Q: What chemical problem does this site on the bacterial chromophore lyase CpcT/CpeT pose?

A: It is mostly loops, mixing prolines and other nonpolar side chains with arginines and aspartate. A binder must cover the greasy patches while finding partners for the charges. Every structure and binding outcome here is a computer prediction, not a measurement.

Q: The target sequence is MTATIGHFLQNLCGEYSNQKQAFENPPLFAHIFLRYKPIEHLQPGSILLEQTYAVDPKHPYRLRVIRAEELTSGIIKLWNHTFKEPDRFSSATFDQDCREKIREEDLILLDHCHYQVRQLDDGFHGELEPGCRCIVRRDGKETYLVSSFHLQGDELSTLDRGHDPQTHDRCWGSIAGKFHFQRISHWAENIPETWL

The starting helical minibinder is NILEKVKEIIEIIEIILIILAIALNALQQAIFELQKEEEKKKGNKKDKKIRKKLIEIYKELRKINEKMFNIFEKLLKIEQELEEEEEE

A model of the two together, with the target as the first chain:
């Protein structure tokens, strides 16, 4: 792995909460956790991504594996994967025995749903690859994802929206702009030395 | 007058959004209270089943809130267009 990827993962890996924003604006922002946990036994750079409502802490609403690859100096591609059976791994973030059972055959590469991350003076900015081709089904309807994030120190902001492919209207996701998270646990120490 | 009707609809939708916010807050609180009781070993099977049902209702109510906000935004755009037409 490159030094740029190592720096990015050391800053990214952790637990994030938007509690302040959610309590100040409950109808606009659900209280959620974002968690980025290294998966030590998989391909180097494999990170478990968990998104979970605070009201339903045992059942993540999204579970992914992302893998970092440096394309050119300061530009990282995050290869996005989903689980064939996400319910089997719902406790993987905090339960090492569960996490160790994740295998390559449990994952599906998500075509058109990868991110490009640019290193900036003030942190890292990631955006979903262009083309409106990352399809997410919700309530029986196909939508395309528009997604970005900005990581700076212990602050993470995200924007995730699903749009109708014909009208381009927002169907779901951020109503009033970006989610603003604070890192409440830092897991840089969980990154294997062999990845760095 | 169409602009006046649109303004009336917007006011009604704002009230609905406020009521939705109150309902979401109350529902979240009830879910957290039942979760705390389960952690203290005071919960029973009936209360645990009720908590799971409330979580599903909460998730559905948030989806309704998203849709209502999308309607609100569309109405605000229509109001702006109608106001621009009157200003010529």
């Amino acid at each position: 792995m490159t030094a740029t990827i190592g720096h990015f993962l050391q800053n990214l890996c952790g637990e994030y909460s938007n509690q302040k924003q959610a309590f100040e604006n409950p109808p606009l922002f659900a209280h959620i956790f974002l968690r980025y946990k290294p998966i030590e036994h998989l391909q180097p750079g494999s990170i478990l991504l968990e998104q979970t409502y605070a009201v339903d802490p045992k059942h993540p609403y999204r579970l992914r594996v992302i893998r970092a690859e440096e394309l050119t100096s300061g530009i990282i591609k995050l290869w996005n994967h989903t689980f064939k059976e996400p319910d089997r791994f719902s406790s993987a973030t905090f339960d090492q025995d569960c996490r160790e059972k994740i295998r390559e055959e449990d994952l599906i590469l998500l075509d058109h749903c990868h991110y490009q991350v640019r290193q900036l003076d003030d942190g890292f900015h990631g955006e979903l690859e262009p083309g409106c081709r990352c399809i997410v089904r919700r309530d029986g309807k196909e939508t395309y994802l528009v997604s970005s994030f900005h990581l700076q120190g212990d602050e993470l902001s995200t924007l995730d929206r699903g749009h109708d492919p014909q009208t381009h209207d927002r169907c779901w996701g951020s109503i009033a702009g970006k989610f603003h998270f604070q890192r409440i646990s830092h897991w840089a120490e969980n990154i294997p030395e062999t990845w760095l | 007058n169409i602009l006046e009707k649109v303004k009336e609809i917007i006011e009604i939708i704002e009230i609905i959004l406020i009521i939705l916010a109150i309902a979401l807050n109350a529902l979240q609180q009830a879910i957290f209270e039942l979760q705390k009781e389960e952690e203290k070993k005071k919960g029973n099977k009936k209360d645990k089943k009720i908590r799971k049902k409330l979580i599903e209702i909460y998730k559905e109510l948030r989806k309704i809130n998203e849709k209502m906000f999308n309607i609100f935004e569309k109405l605000l755009k229509i109001e702006q267009e109608l106001e621009e037409e009157e200003e010529e």

Mutations always refer to the binder, and each mutant is compared with the template, the best design so far. What do p.Ile55Leu and p.Asn70Leu do together?

A: Predicted affinity falls. In helix 2, Ile55 packs against target Asp56, while Asn70 hydrogen-bonds to target Arg170, including its backbone. Leucine's side chain cannot make such bonds, a plausible cost, but the mutant has no reliable pose to confirm it.

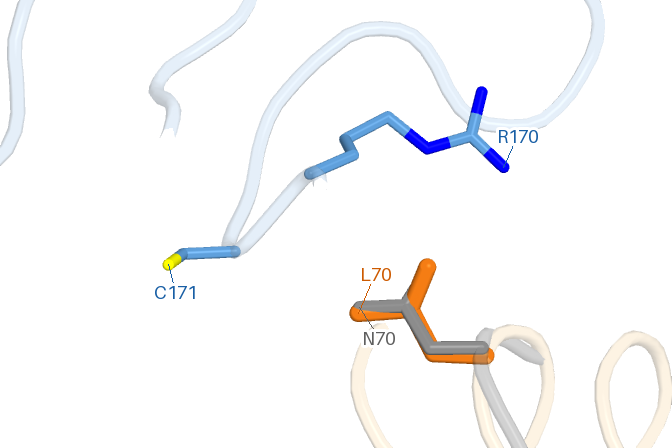
The p.Asn70Leu mutation beside target Arg170 and Cys171, with the old side chain gray, the new one orange and target residues blue. In every panel, a dashed line is a polar contact in that particular model; the discussion ignores those that don't recur across predictions.

Q: And p.Leu24Phe, p.Ile55Arg and p.Phe69Lys?

A: This mutant is predicted to be severely damaging, and its placement is uncertain. Leu24, in helix 1, only grazes target Pro27, but Phe69, in helix 2, rests on target Leu28 and Ile175. Lysine may suit that greasy patch poorly, though the other mutations could also contribute.

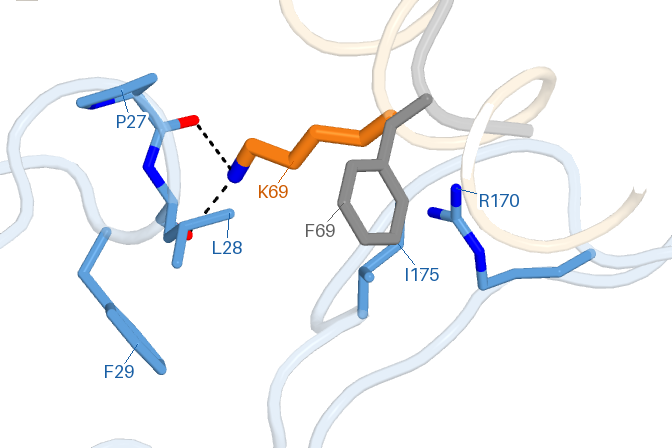
The p.Phe69Lys mutation with target Pro27, Leu28 and Ile175.

Q: What about p.Ala21Phe, p.Tyr58Ala and p.Asn70Asp?

A: Predicted affinity falls steeply. Ala21 sits against target Pro27, where a ring may not fit. Alanine at 58 removes the ring lying on target Val55, and aspartate at 70 cannot donate the hydrogen bond that asparagine can. With no dependable pose, all remain suspects.

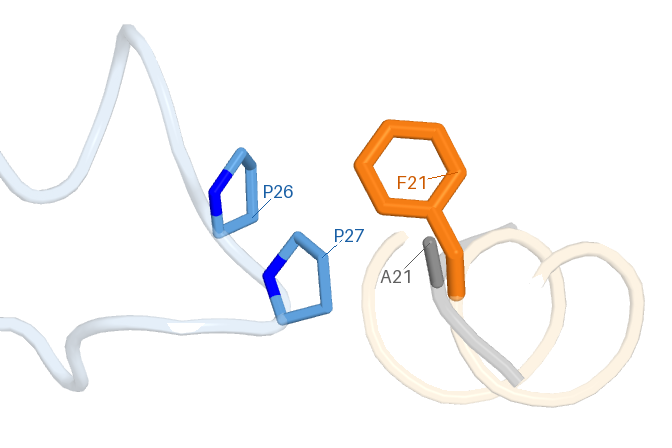
The p.Ala21Phe mutation, laid onto the template's pose, near target Pro26 and Pro27.

Q: How do p.Ala21Gly and p.Lys59Tyr fare?

A: The pair is predicted to be advantageous and becomes the template. Gly21 only brushes target Pro26 and Pro27. Tyr59 still packs on target Tyr53 and Asp56, replacing lysine's salt bridge to Asp56 with a hydrogen bond. Binder Gln35 also gains a hydrogen bond to the target's Val55 backbone. A ring with a hydroxyl may suit this mixed surface, but neither mutation is seen alone.

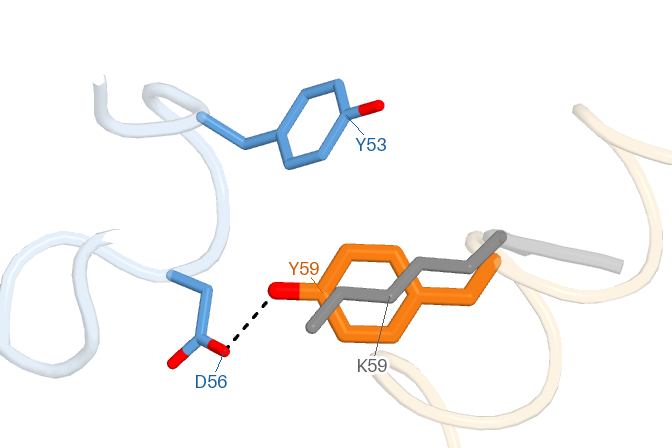
The p.Lys59Tyr mutation with target Tyr53 and Asp56.

Q: What happens with p.Gln28Leu, p.Ile31Val and p.Phe32Tyr?

A: Predicted affinity falls sharply. All three original helix 1 residues pack around target Val55, and Phe32 also covers target Ala54. Reshaping them together may spoil a close fit, although the model cannot place this mutant convincingly.

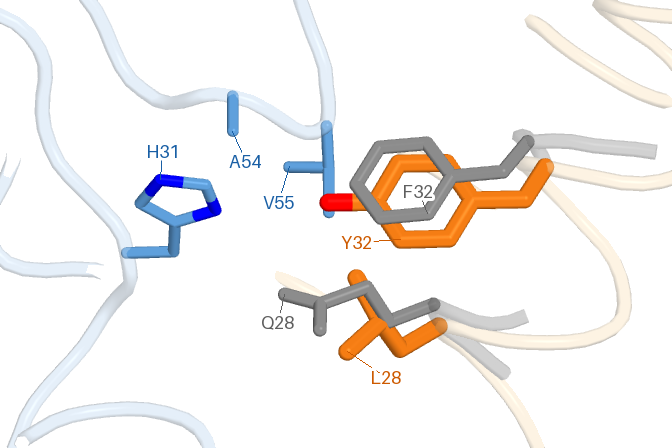
The p.Phe32Tyr and p.Gln28Leu mutations near target His31, Ala54 and Val55.

Q: And p.Gln28Lys, p.Tyr59Trp and p.Glu73Arg?

A: These are predicted to be damaging, leaving the binding arrangement unclear. Glu73, in helix 2, forms a salt bridge with target Arg170, so arginine there would likely bring repulsion. Lysine also puts charge beside target Val55, and tryptophan lacks the hydroxyl that tyrosine offers target Asp56.

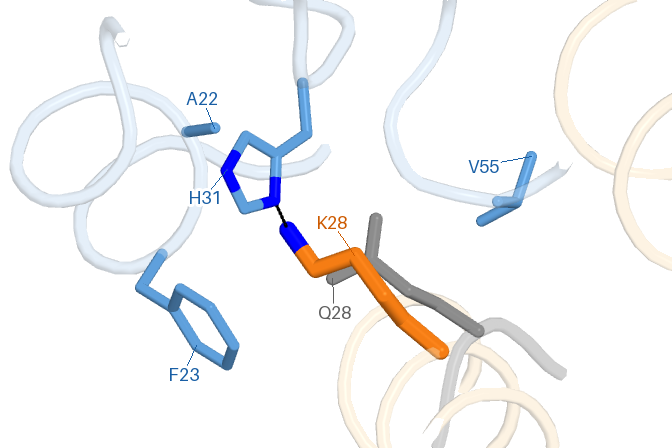
The p.Gln28Lys mutation near target Phe23, His31 and Val55.

Q: What follows from p.Phe32Met, p.Tyr59Trp and p.Glu66Trp?

A: A large fall in predicted affinity, without a trustworthy pose. Glu66, in helix 2, pairs with target Arg138, packs on target Trp172 and hydrogen-bonds to the target's Gly173 backbone. Tryptophan cannot keep the salt bridge. That may matter, as may the altered contacts of positions 32 and 59.

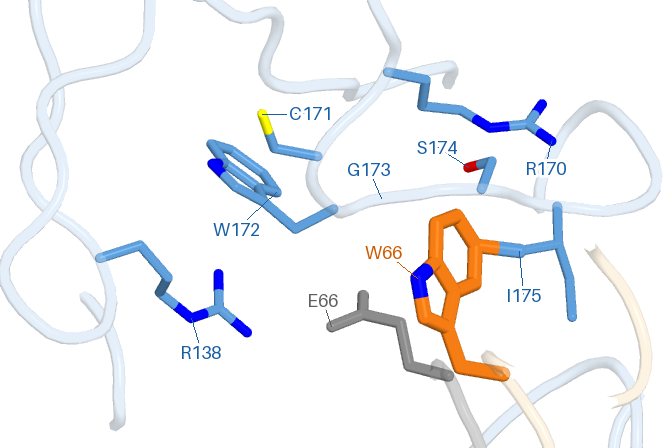
The p.Glu66Trp mutation with target Arg138, Trp172 and Gly173.

Q: What about p.Leu24Ile, p.Gln28Tyr and p.Glu66Pro?

A: The set is predicted to be highly damaging. Leu24 hardly reaches target Pro26, while tyrosine at 28 adds bulk beside target Val55. Proline removes the charge facing target Arg138 and tends to disrupt helices. These are inferences, since no clear pose emerges.

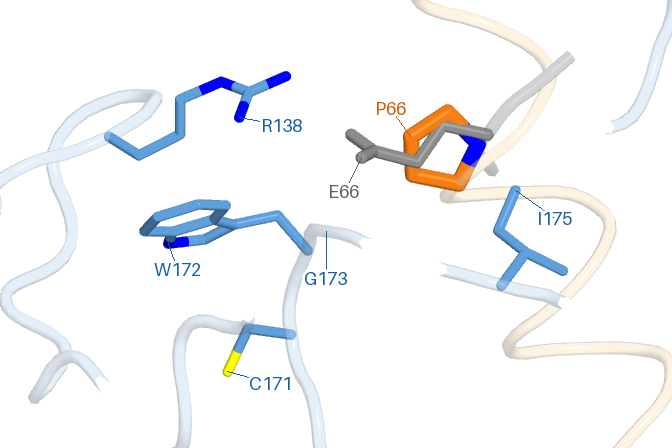
The p.Glu66Pro mutation, laid onto the template's pose, near target Arg138 and Trp172.

Q: What does p.Tyr58Ser do alone?

A: Predicted affinity falls. Tyrosine packs against target Val55, whereas serine scarcely reaches it. Both carry a hydroxyl, so the loss probably reflects the missing ring and its reach.

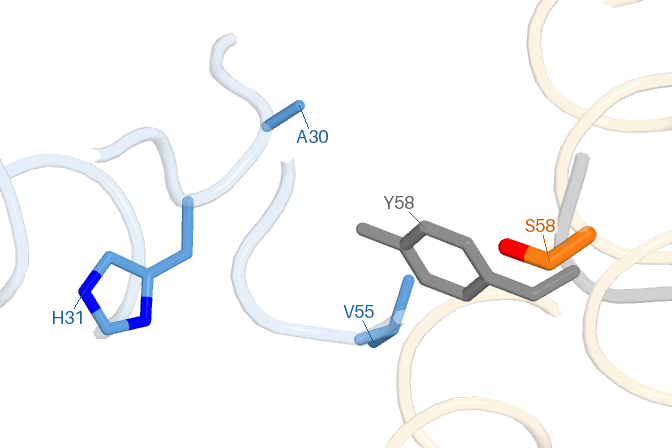
The p.Tyr58Ser mutation with target Ala30, His31 and Val55.

Q: And p.Tyr58Trp with p.Tyr59Trp?

A: That pairing is predicted to be strongly damaging, and the model finds no secure placement. The tyrosines cover target Val55, Tyr53 and Asp56, where larger rings may crowd the interface. Every mutant carrying Trp59 so far loses ground, but always alongside other changes.

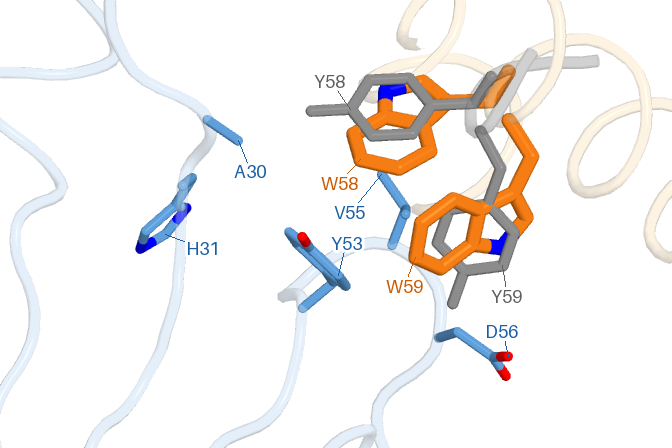
The p.Tyr58Trp and p.Tyr59Trp mutations near target Tyr53, Val55 and Asp56.

Q: How about p.Leu61Val?

A: It is predicted to be tolerated, with essentially unchanged affinity. Neither side chain at this helix 2 position makes steady contact with the target, which probably explains the indifference. The template keeps leucine.

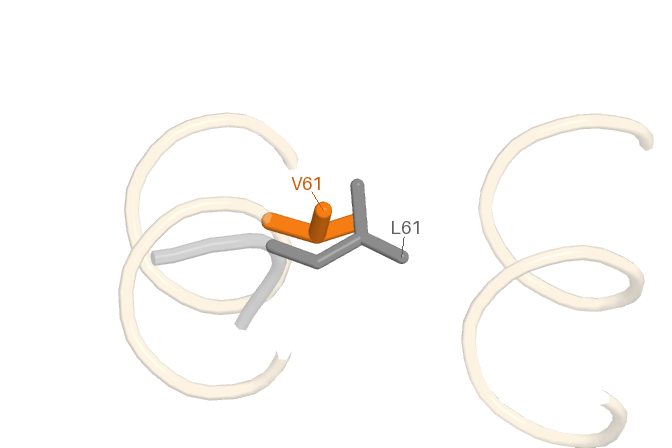
The p.Leu61Val mutation, with no target residue close enough to draw.

Q: What comes of p.Asn25Leu, p.Asn65Asp and p.Glu73Asp?

A: Predicted affinity rises, and all three enter the template. In helix 1, Leu25 packs on target Pro26, which asparagine only skimmed. In helix 2, Asp65 rests against target Pro27, giving up a hydrogen bond to its backbone. Asp73 keeps the salt bridge to target Arg170 and adds contact with target Ile175. Binder Glu66 loses its contacts with target Trp172 and Gly173. The new packing may outweigh these losses, though the credit cannot be divided.

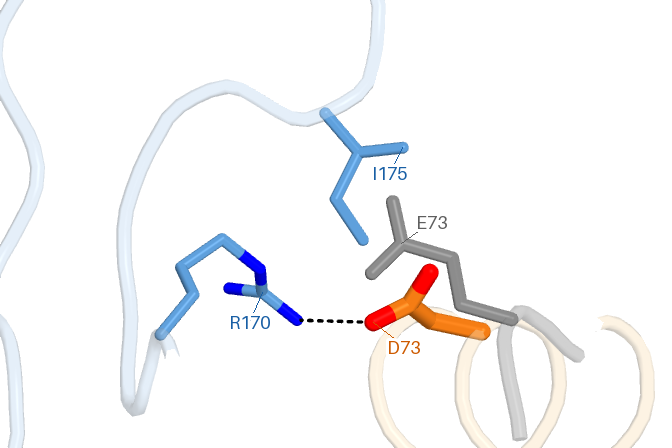
The p.Glu73Asp mutation with target Arg170 and Ile175.

Q: And p.Leu17Ile, p.Ala23Ile and p.Phe72Trp?

A: This trio is predicted to be advantageous and is carried forward. In helix 1, Ile17 settles against target Pro27, which leucine barely met. Positions 23 and 72 make no steady target contact before or after. Better coverage of the proline may help, but the contacts leave any role for the other two unexplained.

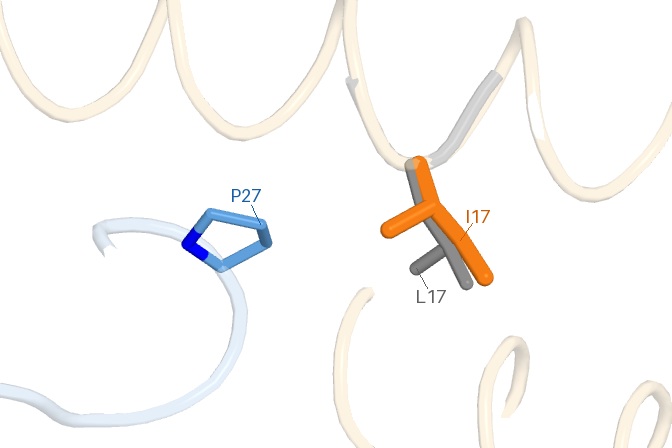
The p.Leu17Ile mutation with target Pro27.

Q: What of p.Gly21Thr, p.Tyr58Phe and p.Glu66Asp?

A: Predicted affinity falls a long way, and the pose becomes doubtful. Threonine adds bulk near target Pro26 and Pro27, and phenylalanine removes a hydroxyl from the ring on target Val55. In this template Glu66 pairs with target Arg138 and again touches target Trp172; aspartate may be too short to do so.

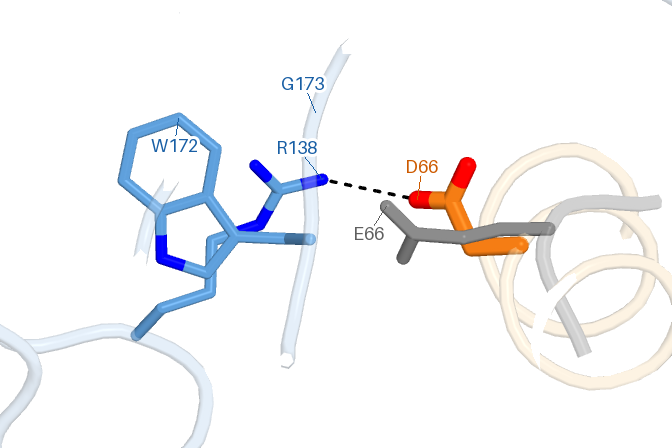
The p.Glu66Asp mutation with target Arg138, Trp172 and Gly173.

Q: What does p.Phe69Leu do?

A: On its own it is predicted to be advantageous, and it joins the template. Phenylalanine touches target Pro27, Leu28 and Ile175, while leucine keeps only Leu28. The reduced contact does not explain the gain, though a smaller nonpolar side chain may fit more comfortably.

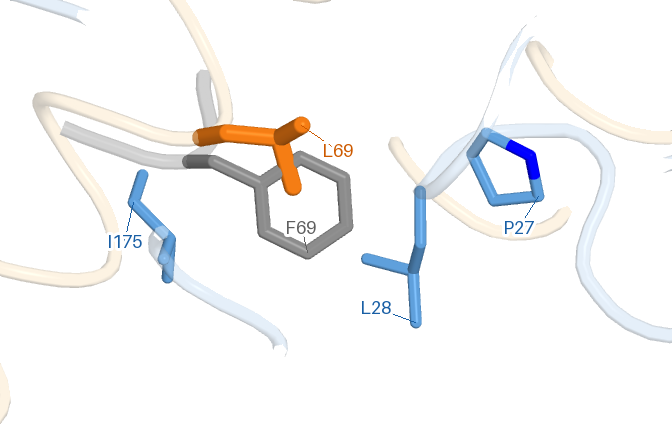
The p.Phe69Leu mutation with target Pro27, Leu28 and Ile175.

Q: Which design is best overall?

A: That last mutant, whose predicted binding is far better than the starting design's and whose modelled interface is confident. It carries p.Leu17Ile, p.Ala21Gly, p.Ala23Ile, p.Asn25Leu, p.Lys59Tyr, p.Asn65Asp, p.Phe69Leu, p.Phe72Trp and p.Glu73Asp.

Its sequence is NILEKVKEIIEIIEIIIIILGIILLALQQAIFELQKEEEKKKGNKKDKKIRKKLIEIYYELRKIDEKMLNIWDKLLKIEQELEEEEEE

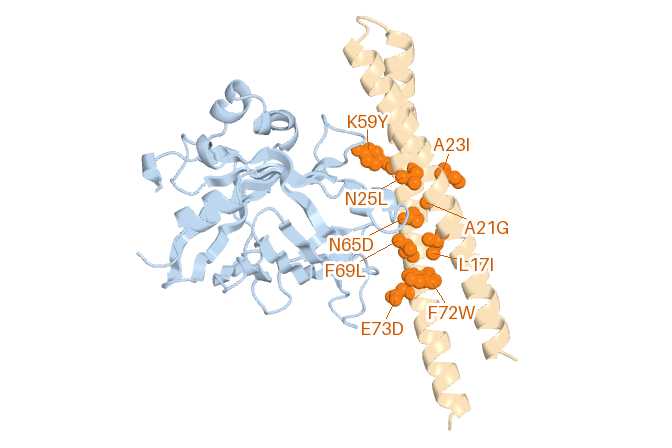
The final complex, with the target pale blue, the binder pale orange and side chains that differ from the start as orange spheres.

Q: So what does this target want from a binder?

A: The predictions favor well-fitted nonpolar cover for its loops: binder Ile17 on target Pro27, Leu25 on target Phe23 and Pro26, Leu69 on target Leu28, and Trp72, which in the final complex reaches target Ile175. Binder Gln28, Ile31, Phe32 and Tyr58 surround target Val55.

Polar partners complete the interface. Binder Tyr59 hydrogen-bonds to target Asp56, Gln35 and Arg62 to the target's backbone, and Asn70 to target Arg170 and the backbone of Cys171. The acids Glu66 and Asp73 pair with target Arg138 and Arg170, respectively.

The clearest single lessons are that the predictions favor tyrosine over serine at 58 and leucine over phenylalanine at 69. More tentatively, because these changes come in groups, they argue against bulk at 21, tryptophan at 58 or 59, positive charge at 69 or 73, and replacing Gln28, Phe32, Glu66 or Asn70.